The target was a CRISPR-associated protein from Bacteroidales, or possibly one domain of it: MPDNHMFINLSNHPSSKWTESQIKAAEQYGEIVDMQFPNVDPAGDTTYIDDLANEYAQKVNYITNGTPSVVHIMGEMTLTFAIIIKLQKMNFNCVCSTTERIVEDLDNGEKKVLFNFVKFRNYAKM

The starting binder was a nanobody (VHH): QVQLVETGGGLVQPGGSLRLSCTASGFDISKEVLTWYRQAPGKQRELVAVIASKGGRTNYTDSVRGRFTISRDNTKNMVYLQMNSLKPEDTAVYYCNVDPANSWGQGTQVTVSS

In silico complex, binder last:
């Protein structure tokens, strides 16, 4: 784990619910800090989204305070995209989680579908 | 359901001190980045202080650095803002928040007047 590096988890899947493999993968980037992704008002317009994105980018910038950091972000698409644009202008690397679909047969003849963490993937740079 | 309630505001003279409290219910603050904001009349809401989920990392806006201290008590599910050396420009309604997209509480009024 790199000293004085941070991994900001800006999502609604807190790291306390991650598998050990996902925790270990995140810790290769730095100390995990959970940050709640908001419930986005579906009636909000583009100005509403831009204002929220500014607030979240500022929140990330303040908590990291110049510490080398990676930002894991997943949530409502329009806010996620707006936050990524602002964070990348501040030279943050942004990633998302990837998963694979696994089907397990149950004793009752039904199938259980699971999504297992595979890796963190970089968002495209703007 | 998530709820944050701010208390501890009041009227103080310049140079005075106040301690604001934020009581959280409906979620566990130990896993959250928590923020104090303030909004003065006729101005936009601004970030004042932030505290990480653990490890004690904090930061402050420049105008309050060295005078304000954010802290948390995870066992009581509470967040605090200790405000020392208060100035008239600190006059505002203060809010604690974890999710600025959701409704804000009523906040607590801090008034610094000679």
């Amino acid at each position: 784990m790199p000293d004085n590096h941070m991994f900001i988890n800006l999502s609604n899947h807190p790291s306390s619910k991650w598998t050990e493999s996902q925790i270990k993968a995140a810790e290769q980037y730095g100390e995990i800090v959970d940050m709640q992704f908001p419930n986005v008002d579906p009636a909000g317009d583009t100005t509403y989204i831009d204002d929220l994105a500014n607030e979240y980018a500022q929140k990330v910038n303040y908590i990291t305070n110049g510490t080398p950091s990676v930002v894991h972000i997943m949530g409502e698409m329009t806010l996620t995209f707006a936050i990524i644009i602002k964070l990348q202008k501040m030279n943050f690397n942004c990633v998302c989680s990837t998963t694979e679909r696994i089907v397990e047969d149950l004793d009752n003849g039904e199938k259980k579908v699971l999504f297992n963490f595979v890796k963190f993937r970089n968002y495209a740079k703007m | 359901q998530v709820q944050l309630v701010e208390t501890g505001g009041g009227l103080v003279q310049p140079g005075g001190s106040l301690r604001l409290s934020c009581t959280a219910s409906g979620f566990d603050i130990s896993k959250e980045v928590l923020t104090w904001y303030r909004q003065a009349p006729g101005k936009q809401r601004e970030l004042v202080a932030v505290i990480a989920s653990k490890g004690g990392r904090t930061n402050y806006t420049d105008s309050v650095r060295g005078r304000f201290t954010i802290s948390r008590d995870n066992t009581k599910n509470m967040v605090y803002l200790q405000m020392n050396s208060l100035k008239p420009e600190d006059t505002a309604v203060y809010y604690c928040n974890v999710d600025p997209a959701n409704s804000w509480g009523q906040g607590t009024q801090v008034t610094v007047s000679s």

Residues are numbered sequentially along each chain, not by an antibody scheme. All structures and outcomes were computed, and binding was never measured.

The site centred on a target helix carrying Leu52, Glu55, Tyr56, Lys59, Tyr62 and Ile63, flanked by strand residues Met6, Glu31 and Met35 and loop residue Pro38. The binder's CDR3 covered the end near Tyr56 and Pro38, while CDR1 met Met35 and Lys59. CDR2 lay over Tyr62 and Ile63 and reached to Glu31.

Round 1 put tryptophan in place of the binder's Val33 in CDR1 and isoleucine in place of Val50 in CDR2, and was predicted to diminish binding. Val33 had rested against target Met35 and Lys59, and Val50 against target Tyr62 and Ile63. The variant could not be placed reliably, so its contacts were unknown. Added bulk may have crowded the helix, but this round could not separate the two mutations.

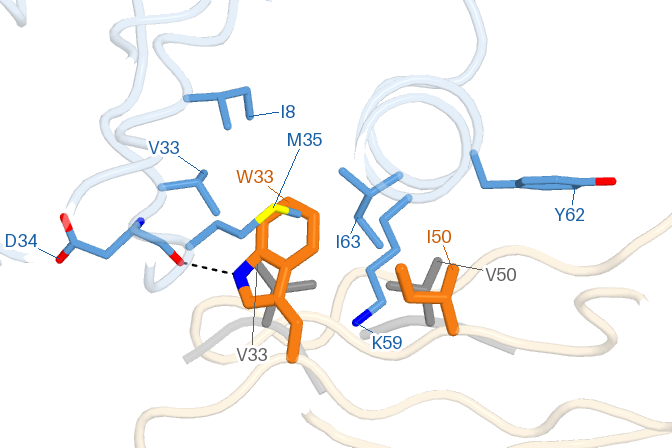
Tryptophan in place of Val33 and isoleucine in place of Val50 near target Met35, Lys59, Tyr62 and Ile63, with old side chains gray, new ones orange and target residues blue. Throughout, dashed lines are the polar contacts of just the one model drawn; the discussion ignores those that don't recur across predictions.

In round 2, phenylalanine in place of Val50 was predicted to diminish binding. Valine had fitted against target Tyr62 and Ile63, whereas the variant gave no dependable complex. The surface there is hydrophobic, but a rigid aromatic ring was probably too large for the space.

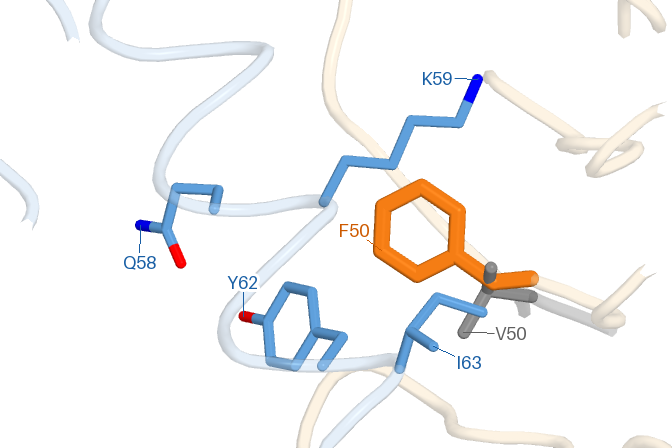
Phenylalanine in place of Val50, beside target Gln58, Lys59, Tyr62 and Ile63.

Arginine in place of Pro100 in CDR3, tested in round 3, was predicted to diminish binding. Proline had lain against target Glu55 and Tyr56. Although arginine could in principle pair with that glutamate, the binder's position became uncertain, perhaps because the loop needed proline's constrained backbone.

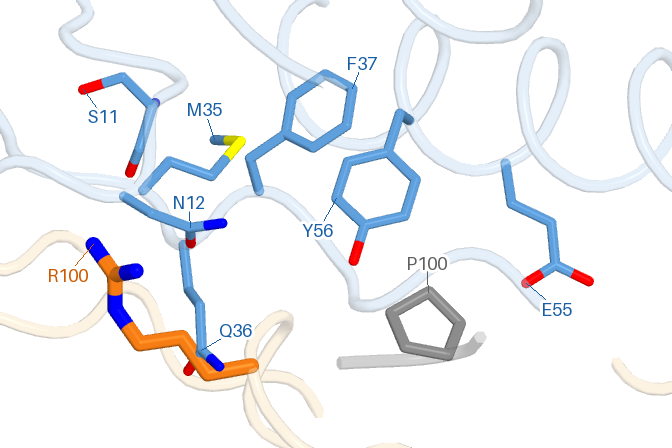
Arginine in place of Pro100, laid onto the earlier design's pose near target Glu55 and Tyr56.

Round 4 tried valine in place of Pro100, which was also predicted to diminish binding. Valine is compact and nonpolar, yet no reliable arrangement replaced proline's contacts with target Glu55 and Tyr56. This suggested that the ring's hold on loop shape mattered beyond size and hydrophobicity.

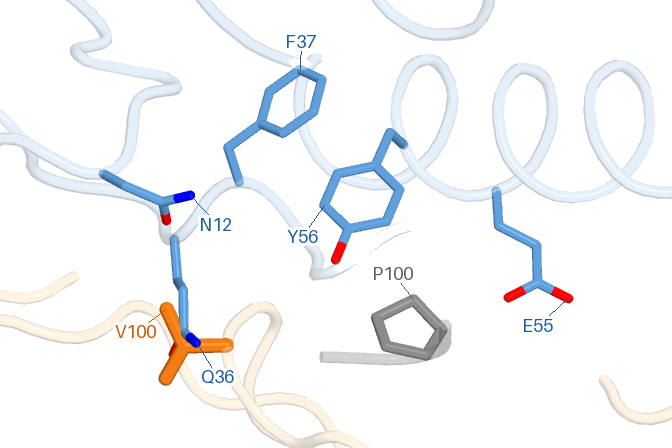
Valine in place of Pro100, laid onto the earlier design's pose near target Phe37, Glu55 and Tyr56.

Round 5 combined aspartate in place of Ala52 in CDR2 with asparagine in place of Asp99 in CDR3, and was predicted to boost binding greatly. Asp52 kept alanine's contact with target Ile63 but brought a negative charge near target Glu31, normally an unfavorable pairing. Asn99, like the aspartate before it, touched target Pro38 and hydrogen-bonded to Tyr56. These contacts did not explain the gain. A neutral amide may be easier to bury than a carboxylate, but neither mutation was tested alone. Both were carried forward in the best design so far.

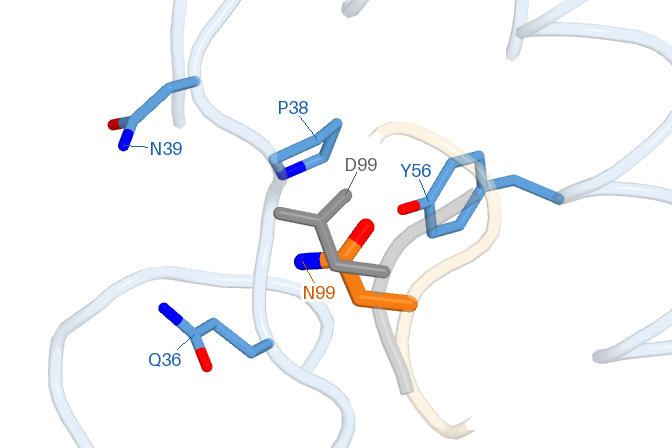
Asparagine in place of Asp99, with target Gln36, Pro38, Asn39 and Tyr56.

In round 6, proline in place of Ala101 in CDR3 was predicted to diminish binding. Alanine had nestled against target Pro38 and Leu52, while proline only grazed Gln36, and the binder shifted. Its Asn97 and Asn99 gained hydrogen bonds to target Lys59 and the Gln36 backbone, respectively, but its Val33 lost hold of Lys59 and its Leu47 left Gln58. The new bonds apparently did not repay those losses.

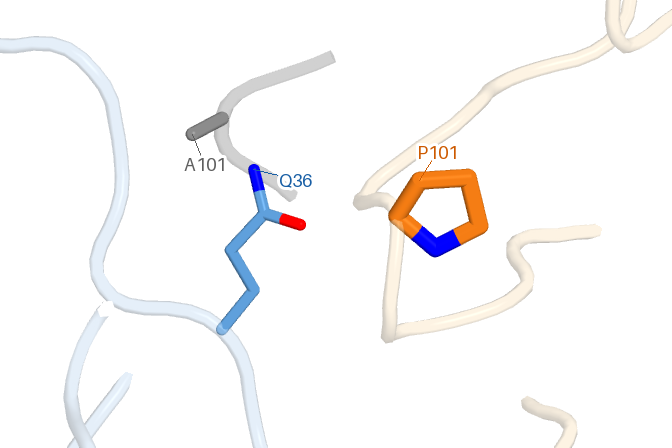
Proline in place of Ala101 near target Gln36, with the old binder laid onto the new pose.

Leucine in place of the binder's Val33, in round 7, was predicted to boost binding. Valine had contacted target Met35, Lys59 and Ile63, with a backbone hydrogen bond to Lys59. Leucine retained only Ile63, while binder Pro100 gained contact with Lys59. The contacts offered no clear explanation, though a moderately longer aliphatic chain may have seated the binder better. Leu33 was kept.

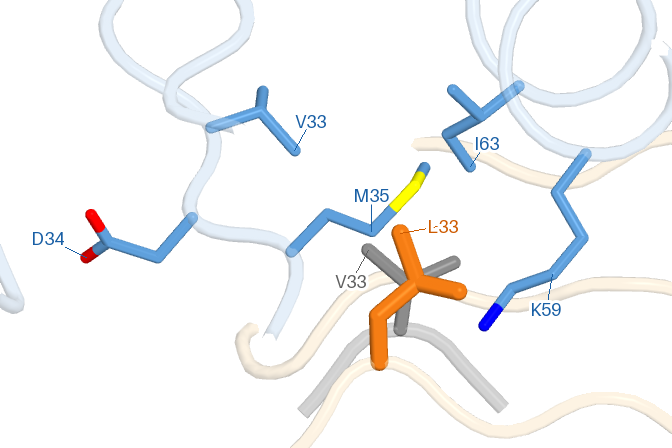
Leucine in place of binder Val33, facing target Met35, Lys59 and Ile63.

Round 8 introduced tyrosine in place of Leu33 and glycine in place of Asn99, a pair predicted to diminish binding sharply. Leu33 had touched target Ile63, and Asn99 had engaged Pro38 and Tyr56, but the variant had no trustworthy placement. Aromatic bulk in CDR1, a loosened CDR3 without its polar side chain, or both could have been responsible.

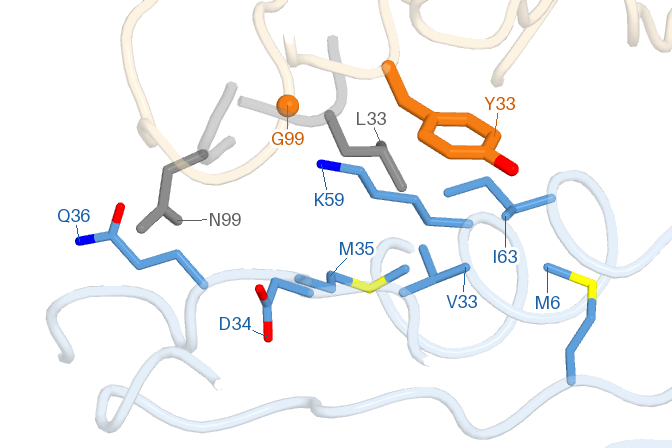
Tyrosine in place of Leu33 and glycine in place of Asn99, near target Met35, Gln36, Lys59 and Ile63.

Round 9 returned to proline in place of Ala101, now alongside Leu33, and was predicted to diminish binding greatly. Packing against target Pro38 and Leu52 again gave way to a glancing touch on Gln36. Binder Asn99 moved from target Pro38 to Gln36, and target Lys59 traded its hydrogen bond with the binder's Val98 backbone for one with Asn97. In both backgrounds, proline seemed to pull CDR3 off the patch that suited alanine's methyl group.

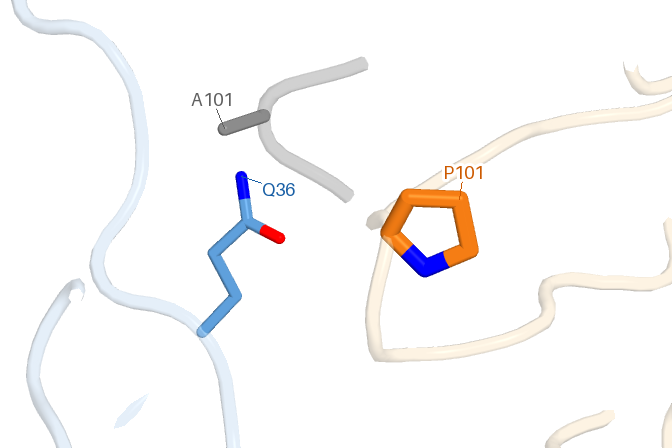
Proline in place of Ala101 beside target Gln36, with the old binder superposed on the new pose.

In round 10, glutamate in place of the binder's Asp52 was predicted to diminish binding markedly. In the best design so far, aspartate only brushed the target's Val33 and Ile63, and with glutamate the complex was poorly defined. The longer side chain may have pushed its charge too near target Glu31 or against nonpolar surface.

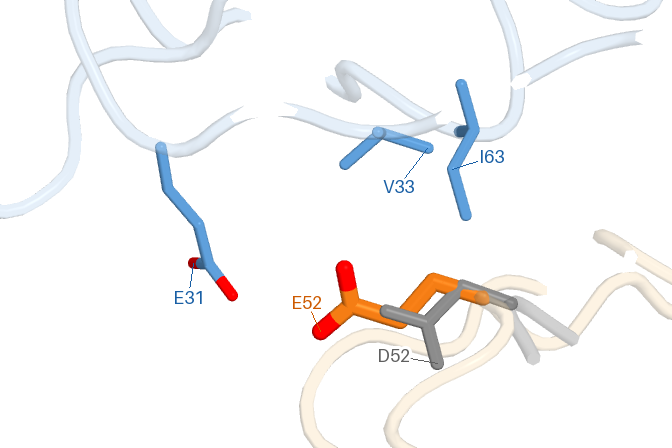
Glutamate in place of Asp52, near the target's Glu31, Val33 and Ile63.

Glycine in place of Arg57 in CDR2 and valine in place of Asn99, paired in round 11, were predicted to diminish binding greatly. Arg57 had formed a salt bridge with target Glu31 and leaned on Met6, while Asn99 had hydrogen-bonded to target Tyr56. Neither new side chain could supply those polar interactions, and no credible binding geometry emerged. The cost of each mutation remained unresolved.

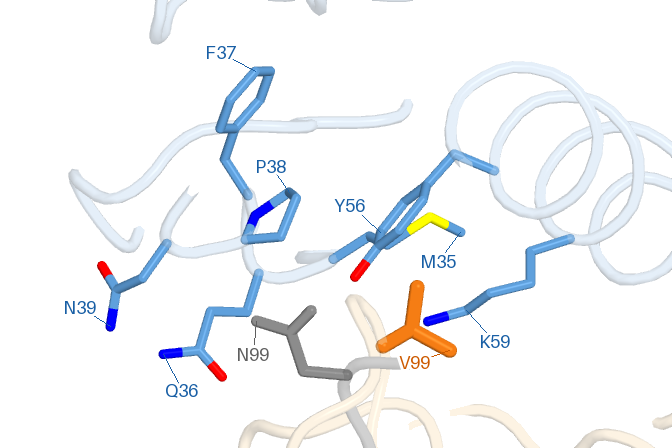
Valine in place of Asn99, laid onto the earlier design's pose near target Gln36, Pro38 and Tyr56.

Round 12 put lysine in place of Pro100 and was predicted to diminish binding steeply. Proline had packed against target Glu55, Tyr56 and Lys59, whereas lysine made only a backbone hydrogen bond to Gln36, with no salt bridge to Glu55. Binder Leu47, Asn59 and Val98 also lost contacts. As with arginine and valine, removing the ring appeared to unsettle the wider interface.

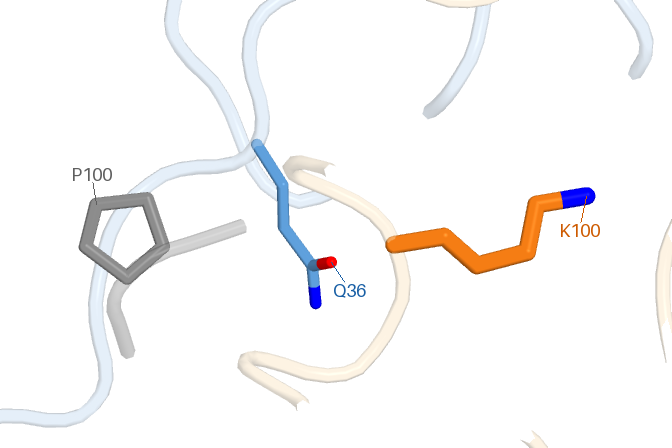
Lysine in place of Pro100 near target Gln36, with the old binder laid onto the new pose.

In round 13, isoleucine in place of Val50 together with glutamate in place of Arg57 was predicted to diminish binding greatly. Val50 had sat against target Tyr62 and Ile63, and Arg57 against Met6 and Glu31. The variant's placement was too uncertain to show new contacts. Reversing the charge opposite target Glu31 could have turned attraction into repulsion, although this round alone did not isolate that effect.

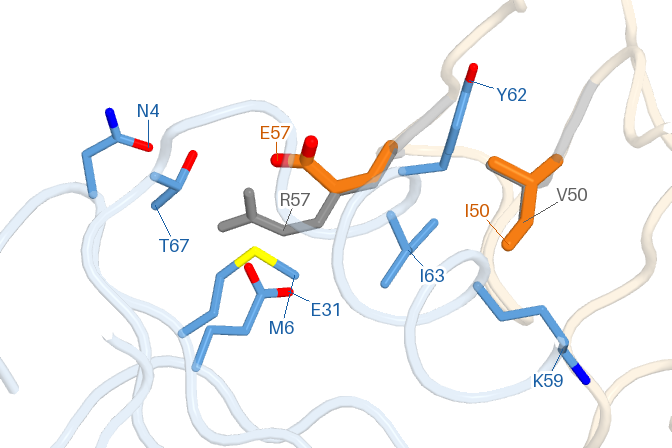
Glutamate in place of Arg57 and isoleucine in place of Val50, laid onto the earlier design's pose near target Met6, Glu31, Tyr62 and Ile63.

Proline in place of Asn99, in round 14, was predicted to diminish binding. Asparagine's contact with target Pro38 and hydrogen bond to Tyr56 were replaced by packing against Gln36. Binder Tyr37 and Asn97 picked up target Lys59, but binder Arg45 lost its salt bridge to Glu55, Val98 its bond to Lys59, and Pro100 its contact with Tyr56. Proline cannot donate a hydrogen bond, which may have made it a poor match here.

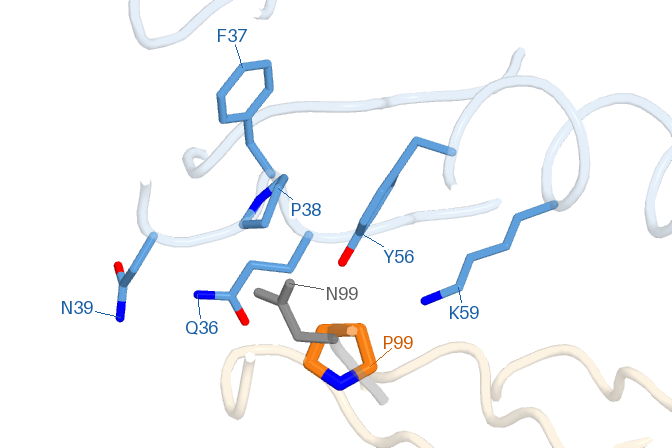
Proline in place of Asn99, among target Gln36, Pro38, Tyr56 and Lys59.

Round 15 tested isoleucine in place of Val50 alone, and it was predicted to boost binding. Isoleucine kept target Tyr62 and Ile63 and also reached Lys59, suggesting room for an extra carbon though not for phenylalanine's ring. Binder Leu33 gained target Met35, and framework Tyr37 settled against target Glu55 as the Arg45 salt bridge disappeared. Ile50 was carried forward. The round 13 variant differed from this design only by Glu57, which tied that loss to the charge reversal. Tryptophan also became the likelier cause in round 1, although that background differed.

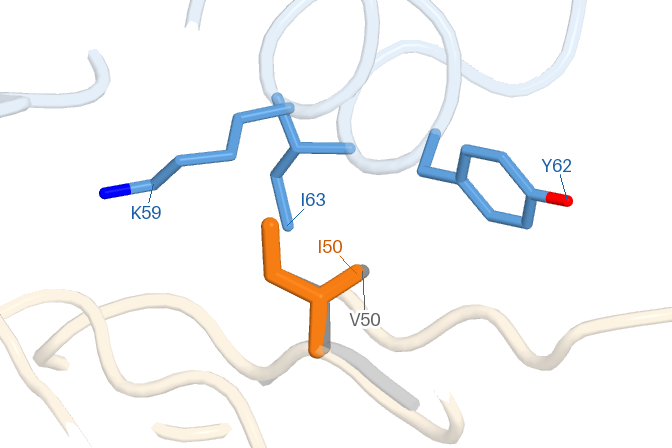
Isoleucine in place of Val50, beside target Lys59, Tyr62 and Ile63.

In round 16, serine in place of Asn99 was predicted to leave binding about unchanged. Serine gave up target Pro38 and the hydrogen bond to Tyr56, but still touched that ring and bonded to the Gln36 backbone. Binder Pro100 moved from target Glu55 and Tyr56 to Gln36, and binder Asn97 replaced Val98 as partner to target Lys59. A small polar residue apparently supported a comparable alternative network. Asn99 was retained.

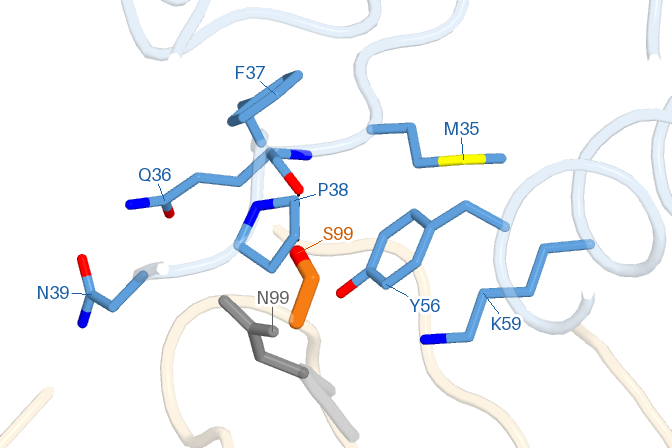
Serine in place of Asn99, among target Gln36, Pro38, Tyr56 and Lys59.

The best design overall carried Leu33, Ile50, Asp52 and Asn99, and was predicted to bind far better than the start, with a confidently modelled interface: QVQLVETGGGLVQPGGSLRLSCTASGFDISKELLTWYRQAPGKQRELVAIIDSKGGRTNYTDSVRGRFTISRDNTKNMVYLQMNSLKPEDTAVYYCNVNPANSWGQGTQVTVSS

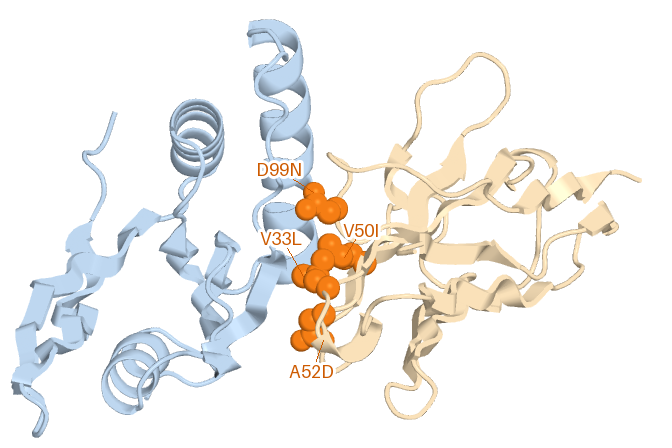
The whole final complex, with the target pale blue, the binder pale orange and side chains that differ from the start as orange spheres.

Overall, the predictions favored medium-sized aliphatic side chains over the target's Met35, Lys59, Tyr62 and Ile63, namely leucine at binder position 33 and isoleucine at 50. They favored arginine at 57 opposite target Glu31 and, in CDR3, a small neutral hydrogen-bonding residue at 99 followed by Pro100 and Ala101 near target Pro38, Leu52 and Tyr56. Binder Asp52 was favored only jointly with Asn99, so its own value stayed unknown. Binder Tyr37, Leu47, Asn59 and Val98 completed the interface but were never varied. The predictions disfavored glutamate at binder position 52 or 57, proline at 99 or 101, every tested replacement of Pro100, and an aromatic ring at 50. Aromatic residues at 33 also looked unfavorable, though they were seen only in paired mutations.